Changing a nanobody against a DUF5659 protein

The target is a DUF5659 domain-containing protein from Spirochaetia: MEERVITTDLYEGAYYLCRGAQLANVAGKKWNGKIACELTFSSPQMAELQISFFKGEALVNLLTFRRMFGQVHALTYKEKRRCQNILKNGGSL

The starting nanobody, numbered sequentially and not by an antibody scheme: QVQLQESGGGLVQAGGSLRLSCKASGITVSSYLLTWYRQAPGKERELVALIFVDGGTLTVDSVKGRFTISRDNVQNTVYLEMNNLKPEDTAVYYCNADNMDTGEEYWGQGTQVTVSS

Here is the predicted structure of the unmutated complex.
Amino acid sequence: MEERVITTDLYEGAYYLCRGAQLANVAGKKWNGKIACELTFSSPQMAELQISFFKGEALVNLLTFRRMFGQVHALTYKEKRRCQNILKNGGSL
Amino acid sequence: QVQLQESGGGLVQAGGSLRLSCKASGITVSSYLLTWYRQAPGKERELVALIFVDGGTLTVDSVKGRFTISRDNVQNTVYLEMNNLKPEDTAVYYCNADNMDTGEEYWGQGTQVTVSS
Repeated sequence: MEERVITTDLYEGAYYLCRGAQLANVAGKKWNGKIACELTFSSPQMAELQISFFKGEALVNLLTFRRMFGQVHALTYKEKRRCQNILKNGGSL
Repeated sequence: QVQLQESGGGLVQAGGSLRLSCKASGITVSSYLLTWYRQAPGKERELVALIFVDGGTLTVDSVKGRFTISRDNVQNTVYLEMNNLKPEDTAVYYCNADNMDTGEEYWGQGTQVTVSS
């Protein structure tokens, strides 16, 4: 069974990728006058992964994490760019 | 001038396969973040798959195990191999190249994929 977690935290997202979670969705939302990029991850163990992250028990290979952080950063960059273009052209998110 | 040209779309029955190509000119694909998006009528354009400069790939879970993004640096071409197609995959598919360091972004004109039941 697949579980899902939504986060805007790039470190949390990178951790989920390190642990083999799948990207389910990327969506920019307007939040307090800024664009927040919501990343949705899915895995049979997302609840366990989230608990590990917030308890300070998230262990990862450093170089793998560096690479996954770069990927999450790129995802966020692309989604924020898409949303900025929509707002620039008078659209709504 | 930079151009991205998509091809390989068409009409296919559910369960079928298609391979989309995106031929680039004016850029070297291996230096860009390469993305396939799709847009169904009346819906927002959505991300389908990416290939990062480091060669890593991501696909969204709705197409996991069915779609594969790849690139051929010799042919300067990005591919989206689509297997086990479903009617909900019906959309115009767009190739996108983005250089995060320079801010350059390029879009193809799109190719129609129609999956009939």

Every structure and outcome here comes from computed predictions, and none is measured.

What does changing the binder's Asn96→Asp do to affinity? In the prediction, it leaves it about the same. This CDR3 residue trades a hydrogen bond to the target's Lys78 for a salt bridge. The binder's Asp98 and Glu105 already pair with that lysine, so another negative charge may have little to add. The starting design remains the incumbent, the best so far, on which the next round builds.

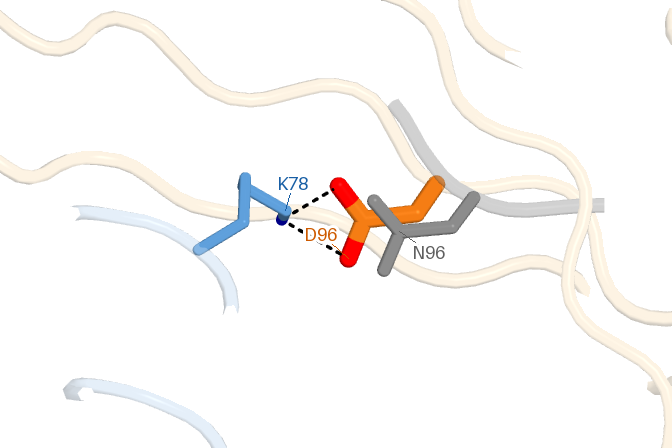
Asn96→Asp beside the target's Lys78, with the old side chain gray, the new one orange and the target blue. Each close-up shows one of several predicted models, with close polar atoms joined by dashes; only those that persist from model to model count as bonds in the text.

Do Thr59→Ile and Asp98→Asn make a better binder, a worse one or an equivalent? A far worse one, as modelled, so both are dropped. Binder position 59 only grazes the target's Leu23 either way. Asp98, however, has salt bridges to the target's Lys78 and Arg81 and contacts Tyr77, while neutral asparagine offers just a hydrogen bond to Lys78. The binder's Glu105 also loses its bridge to that lysine. The missing charge is the likelier culprit, though it is not tested alone.

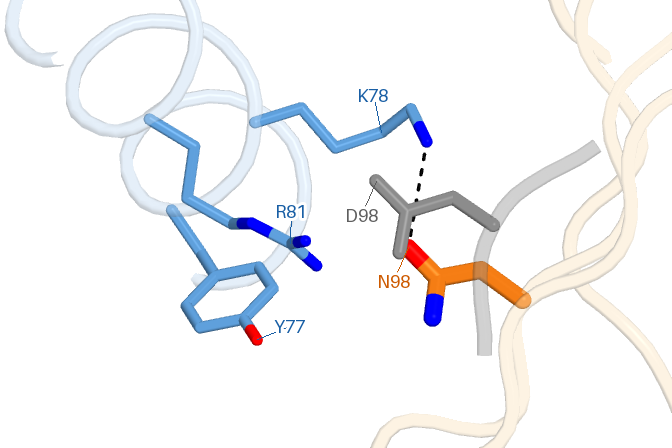
Asp98→Asn with the target's Tyr77, Lys78 and Arg81.

Are Gly56→Asn and Thr59→Arg positive, negative or null for predicted affinity? Positive, most likely, and the pair joins the incumbent. Both sit in CDR2, where position 56 still just brushes the target's Arg67 and Gln71, and position 59 its Leu23. Elsewhere, the binder's Asp98 lets go of the target's Tyr77, and its Glu105 stops pairing with Lys78. These contacts do not explain the gain.

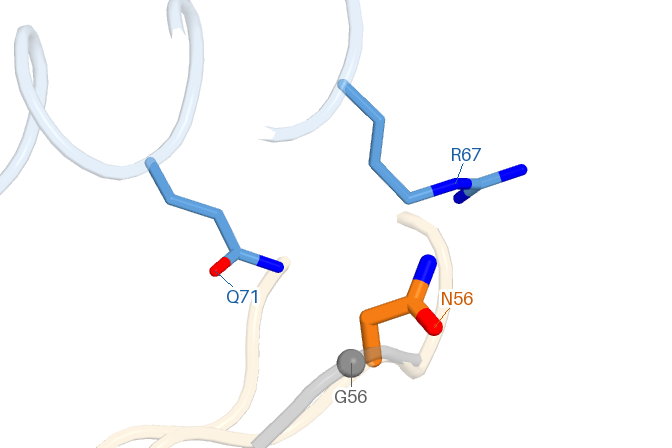
Gly56→Asn near the target's Arg67 and Gln71.

Which binds more strongly, the incumbent or a variant with Gly103→Ala and Glu104→Asp? Neither, as they look equivalent in the prediction, and the incumbent stays. In CDR3, position 103 hydrogen bonds to the target's Arg81 through its backbone, which alanine can do as well. Position 104 remains acidic and hardly reaches that arginine.

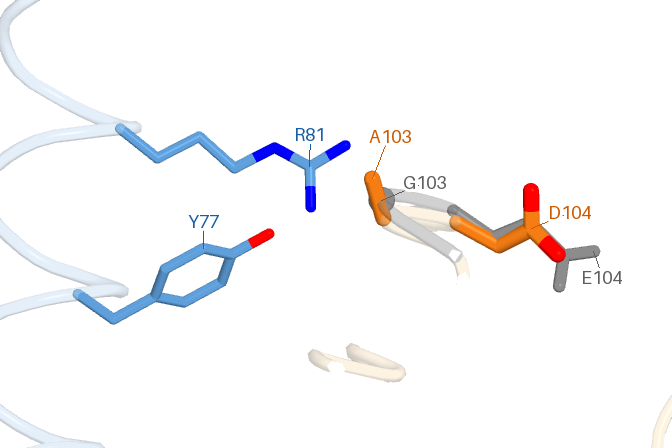
Gly103→Ala and Glu104→Asp with the target's Tyr77 and Arg81.

What do Phe52→Val, Asn56→Ser and Glu105→Val do to predicted affinity? They reduce it sharply, and none is kept. Ser56 settles against the target's Arg67 and Gln71, but Val52 lacks the phenylalanine's contact with Gln71, and Val105 cannot form the glutamate's salt bridge to Arg81. The binder's framework residue Asp61 also loses its links to the target's Arg4 and Leu23. Any of these losses could contribute.

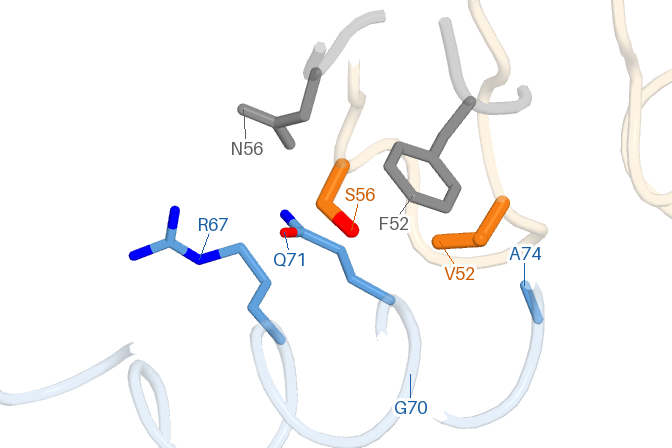
Asn56→Ser and Phe52→Val with the target's Arg67, Gly70, Gln71 and Ala74.

Is the binder better, worse or equivalent with Thr35→Pro, Phe52→Tyr and Asp98→Gln? Much worse, by prediction, and the incumbent holds. The original residues meet the target's Lys78, Gln71 and Arg81, but the variant cannot be placed reliably, so its contacts are unknown. Proline may disturb the strand at the end of CDR1, and glutamine removes the charge at position 98, but the effects cannot be separated.

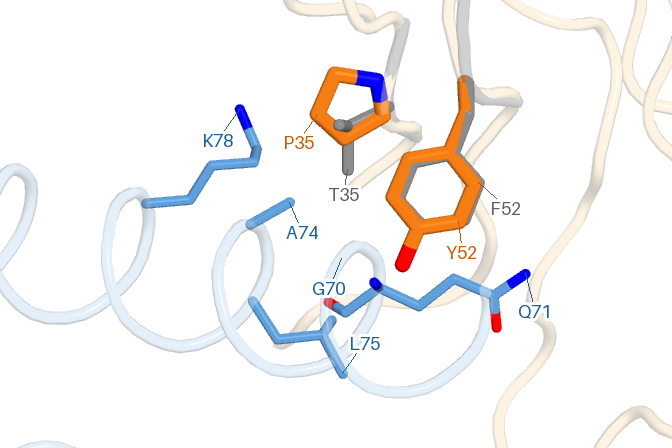
Phe52→Tyr and Thr35→Pro, laid onto the earlier design's pose, with the target's Gly70, Gln71, Ala74, Leu75 and Lys78.

How does Leu58→Phe rate for modelled affinity: positive, negative or null? Most likely negative, so leucine stays. Both side chains rest against the target's Leu23 and Leu75 from CDR2. With the ring, new contacts form with the target's Ala74, Leu75 and Tyr77, while the binder's Thr35 leaves Lys78 and its Asp61 loses the bonds to Arg4 and Leu23. The extra bulk seems to shift the interface in a way the surrounding residues accommodate poorly.

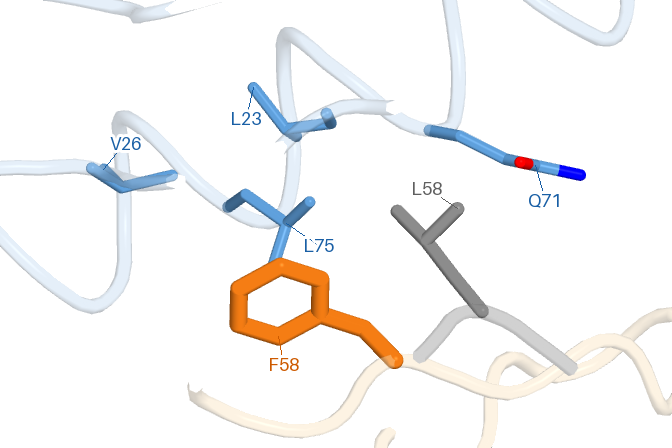
Leu58→Phe among the target's Leu23, Val26, Gln71 and Leu75.

Set Phe52→Lys and Glu104→Asp against the incumbent: which holds the target more tightly? The incumbent is predicted to, by a wide margin, and it stays. The variant finds no dependable binding position. Since Asp104 is tolerated in an earlier round, suspicion falls on Lys52, which puts a charge where a nonpolar ring lies against the target's Gln71.

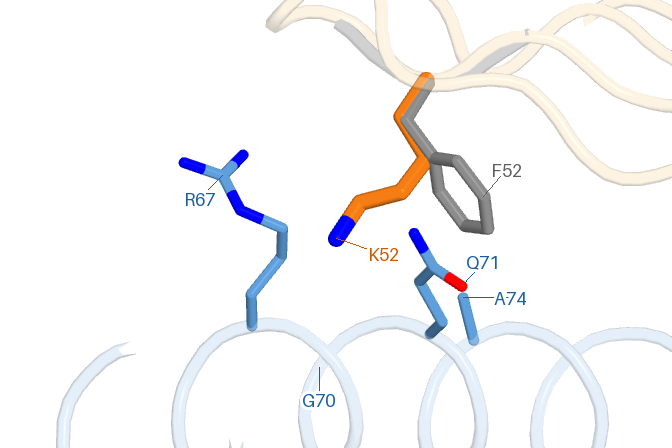
Phe52→Lys, laid onto the earlier design's pose, with the target's Arg67, Gly70, Gln71 and Ala74.

What happens to affinity with Leu50→Met, Asp54→Tyr and Asn56→Leu? It is predicted to fall steeply, and all three are discarded. In the incumbent's CDR2, Leu50 lies against the target's Leu75 and Lys78, Asp54 pairs with its Arg67, and Asn56 sits near that arginine. The variant's placement is too uncertain to read. Greasier side chains may suit the arginine poorly, but no single change can be blamed.

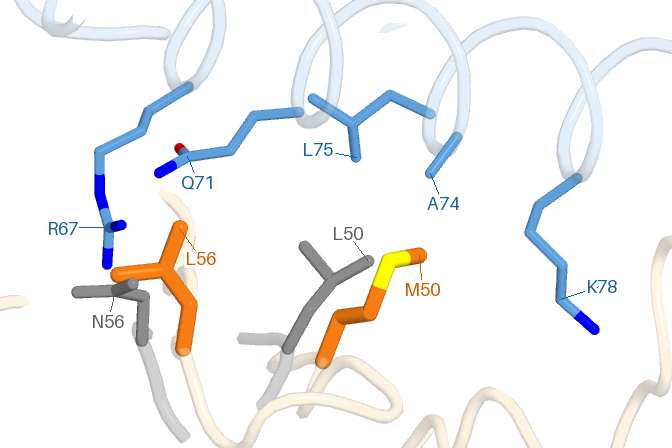
Leu50→Met and Asn56→Leu with the target's Arg67, Gln71, Ala74, Leu75 and Lys78.

Do Leu33→Val and Thr35→Tyr give a better, worse or equivalent binder? A far worse one in the model, so neither carries forward. Both original CDR1 residues press against the target's Lys78. Tyr35 still does, but the shorter Val33 makes no consistent contact, and the binder's Leu58 comes away from the target's Leu75. Shrinking one neighbor while enlarging the other may spoil the fit, despite some contacts gained in CDR3.

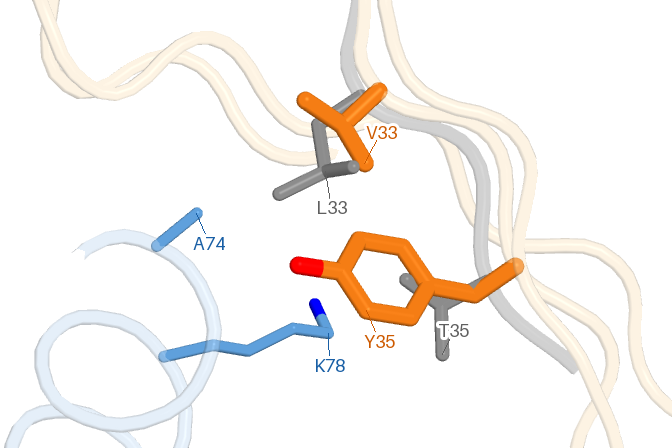
Thr35→Tyr and Leu33→Val beside the target's Ala74 and Lys78.

Is Thr57→Ala positive, negative or null for expected affinity? Negative, in all likelihood, and the incumbent is unchanged. Neither residue at this CDR2 position touches the target consistently, so the contacts offer no explanation. Branched threonine might help hold the local backbone in shape in this design.

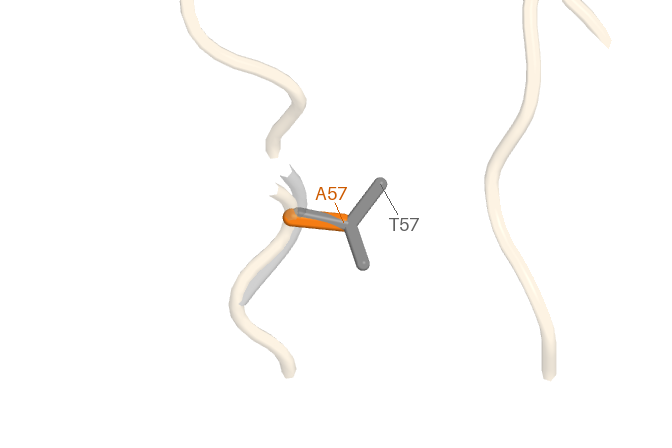
Thr57→Ala, with no target residue close enough to draw.

Which is the stronger binder, the incumbent or its Arg59→Ser variant? The variant appears stronger in the prediction and becomes the incumbent. Both residues merely skim the target's Leu23, so no new contact accounts for it. A small, neutral side chain may simply be easier to house here than a long, charged one.

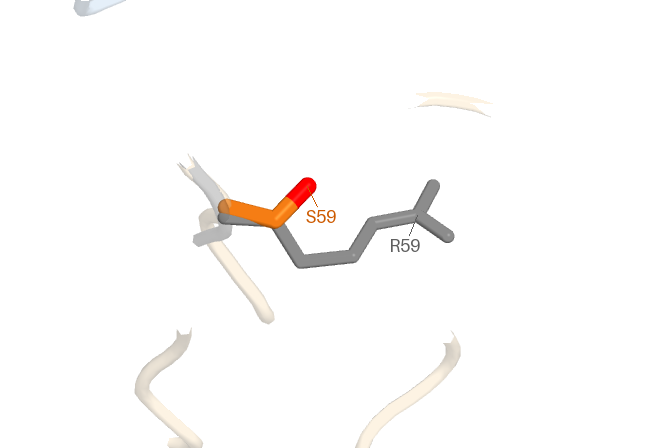
Arg59→Ser, with no target residue near enough to show.

What do Phe52→Trp, Ser59→Asp and Met100→Ala do to computed affinity? They lower it greatly and are set aside. No trustworthy arrangement of the complex emerges. Tryptophan may crowd the spot beside the target's Gln71, aspartate adds a charge near its Leu23, and alanine removes most of a CDR3 side chain that lies on its Ala74 and Tyr77. Each is a plausible cost.

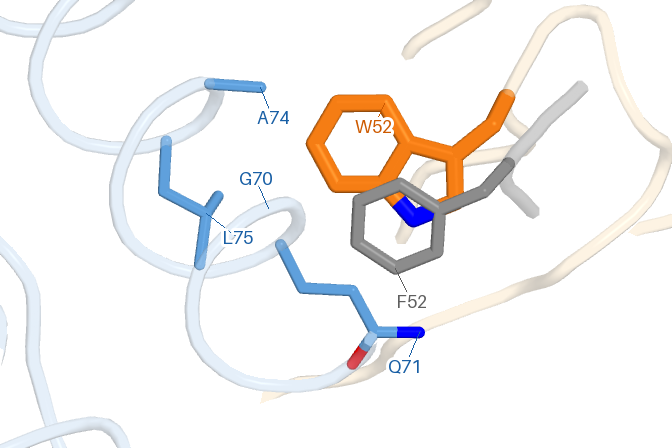
Phe52→Trp with the target's Gly70, Gln71, Ala74 and Leu75.

With Ser59 in place, does Leu58→Phe make the binder better, worse or equivalent? Worse, as predicted, and it is not adopted. The ring keeps leucine's contacts with the target's Leu23 and Leu75, and the gains elsewhere match its earlier round. But the binder's Thr35 and Leu50 come off the target's Lys78 and Leu75 respectively, and its Asp61 loses the backbone bond to Leu23. Again the ring seems to displace its neighbors.

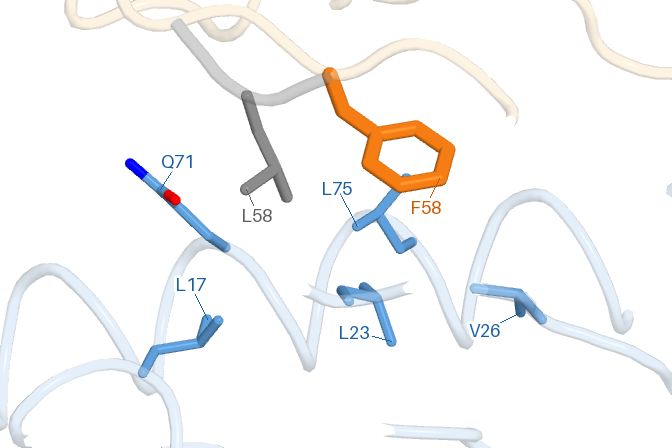
Leu58→Phe among the target's Leu17, Leu23, Val26, Gln71 and Leu75.

Taken together, are Thr57→Ala and Leu58→Phe positive, negative or null for predicted affinity? Strongly negative, most likely, so the incumbent stands. Ala57 has no lasting contact, and Phe58 occupies leucine's place on the target's Leu23 and Leu75. The binder's framework picks up the target's Arg82 and Ile86 but loses contacts with Gln22, Leu23 and Ser42. Each change is unfavorable alone, and their costs appear to accumulate here.

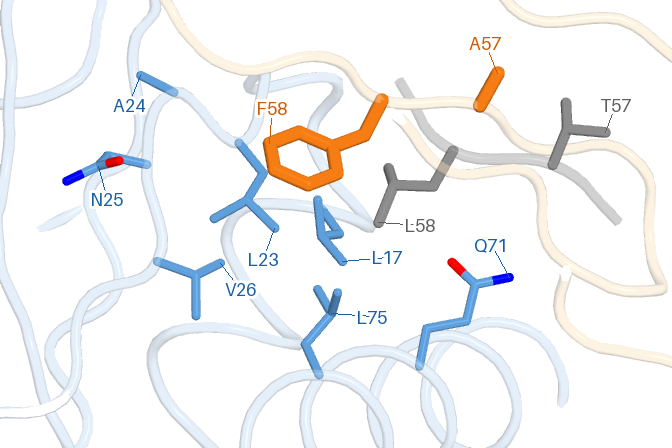
Leu58→Phe and Thr57→Ala with the target's Leu17, Leu23, Val26, Gln71 and Leu75.

Does a variant with Phe52→Trp, Leu58→Phe and Gly103→Ser bind more strongly than the incumbent? No, the incumbent is modelled as far stronger and is retained. Position 52 moves from the target's Gln71 to Gly70 and Ala74, position 58 trades the target's Leu23 for Gln71, and the Ser103 backbone bonds to its Arg81. The binder's Thr35 and Asp61 lose contacts, while its Leu33, Leu47 and Asp98 gain some. Two large rings may be too much for this stretch of target helix.

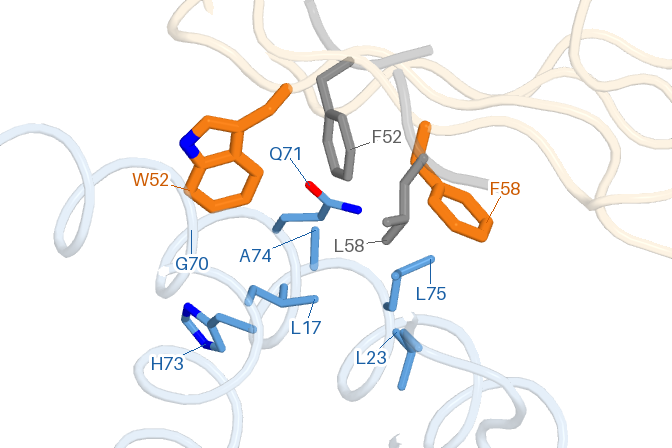
Leu58→Phe and Phe52→Trp with the target's Leu23, Gly70, Gln71, Ala74 and Leu75.

What does Thr57→Ala alone do to affinity in the Ser59 design? It is predicted to reduce it substantially, so threonine stays. As before, neither residue has a stable contact with the target, and the interface gives no clear reason for the drop.

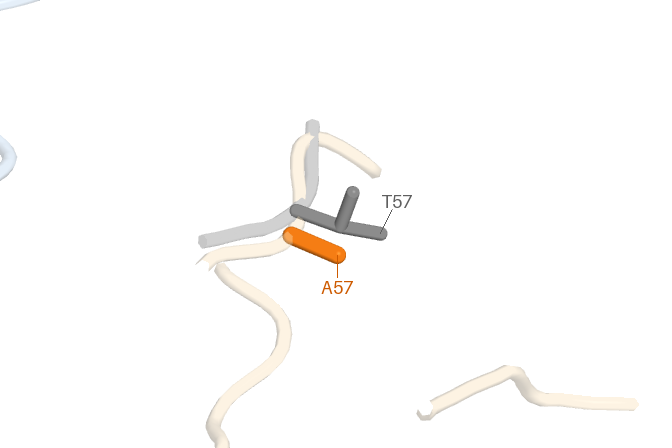
Thr57→Ala, with no target residue within drawing distance.

Do Phe52→Leu, Thr57→Ala and Leu58→Phe yield a better, worse or equivalent binder? A better one, by prediction, and all three enter the incumbent. Leu52 sits on the target's Gly70 and Ala74 instead of Gln71. That glutamine now meets the binder's Phe58, which leaves Leu23 but keeps Leu75, and hydrogen bonds to the backbone of the previously unengaged position 57. The framework's Leu47 gains the target's Leu75 and Lys78, while the binder's Thr35 and Asp61 lose contacts.

The other two changes fare far worse on the same incumbent without Leu52, so leucine makes the difference in this combination. It plausibly leaves room for the ring at position 58. The variant pairing Trp52 with Phe58 makes similar contacts yet does poorly, which suggests that size matters as well as which residues touch.

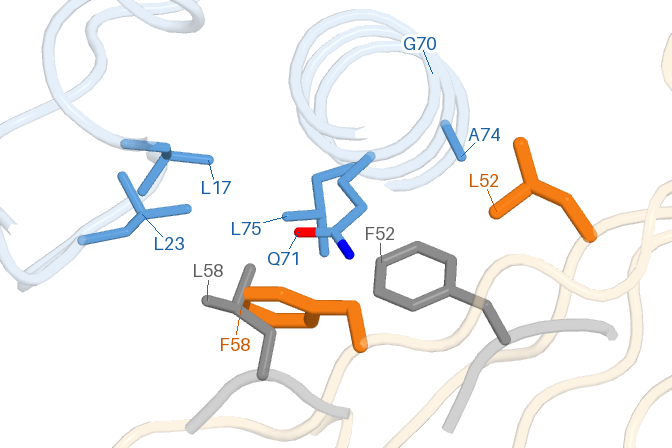
Leu58→Phe and Phe52→Leu with the target's Leu17, Leu23, Gly70, Gln71, Ala74 and Leu75.

Is Leu50→Met positive, negative or null for computed affinity? Null, most likely, and leucine is kept. Methionine holds on to the target's Ala74 and exchanges Leu75 for Lys78, while the binder's Leu47, Ala57 and Met100 lose contacts with the target's Lys78, Gln71 and His73 respectively. A flexible nonpolar side chain of similar size seems an adequate substitute.

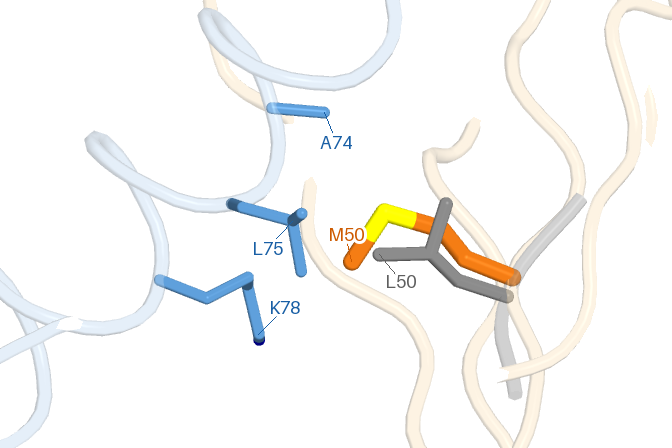
Leu50→Met beside the target's Ala74, Leu75 and Lys78.

The best design overall carries Phe52→Leu, Gly56→Asn, Thr57→Ala, Leu58→Phe and Thr59→Ser, and is predicted to bind far better than the start, with a confidently modelled interface: QVQLQESGGGLVQAGGSLRLSCKASGITVSSYLLTWYRQAPGKERELVALILVDGNAFSVDSVKGRFTISRDNVQNTVYLEMNNLKPEDTAVYYCNADNMDTGEEYWGQGTQVTVSS

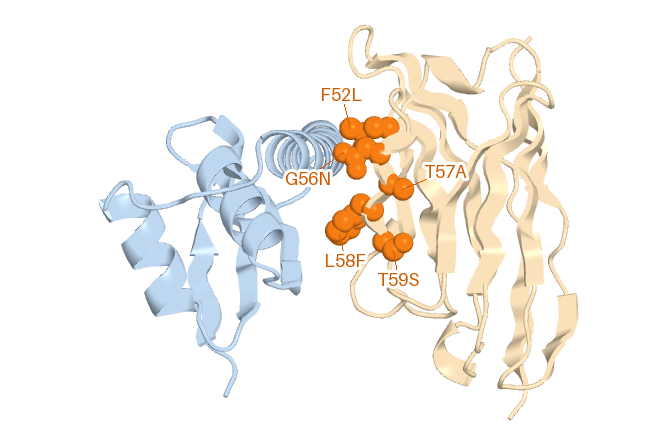
The final complex, with the target pale blue, the binder pale orange and the side chains that differ from the start as orange spheres.

The predictions favor a binder that follows the target's helical face from Arg67 to Arg81. At one end, the target's Lys78 and Arg81 pair with acidic side chains at binder positions 98 and 105, and every variant that removes either charge does far worse, though always alongside other changes. The binder's Leu33, Tyr37 and Leu47 flank that lysine, position 96 can meet it with asparagine or aspartate, and Met100 covers the target's His73 and Tyr77.

Around the target's Gly70, Ala74 and Leu75, the preference is for nonpolar side chains sized to fit together: leucine or methionine at binder position 50, and leucine at 52 combined with alanine at 57 and phenylalanine at 58. In the best design, the binder's polar Asn56 hydrogen bonds to the target's Arg67 and Gln71, and serine is favored over arginine at position 59.

The predictions argue against introducing Ala57 or Phe58 while the binder keeps a large ring at position 52. Less directly, since these changes come in groups, they also discourage a charge at 52, proline or tyrosine at 35, and shortening Leu33 or Met100.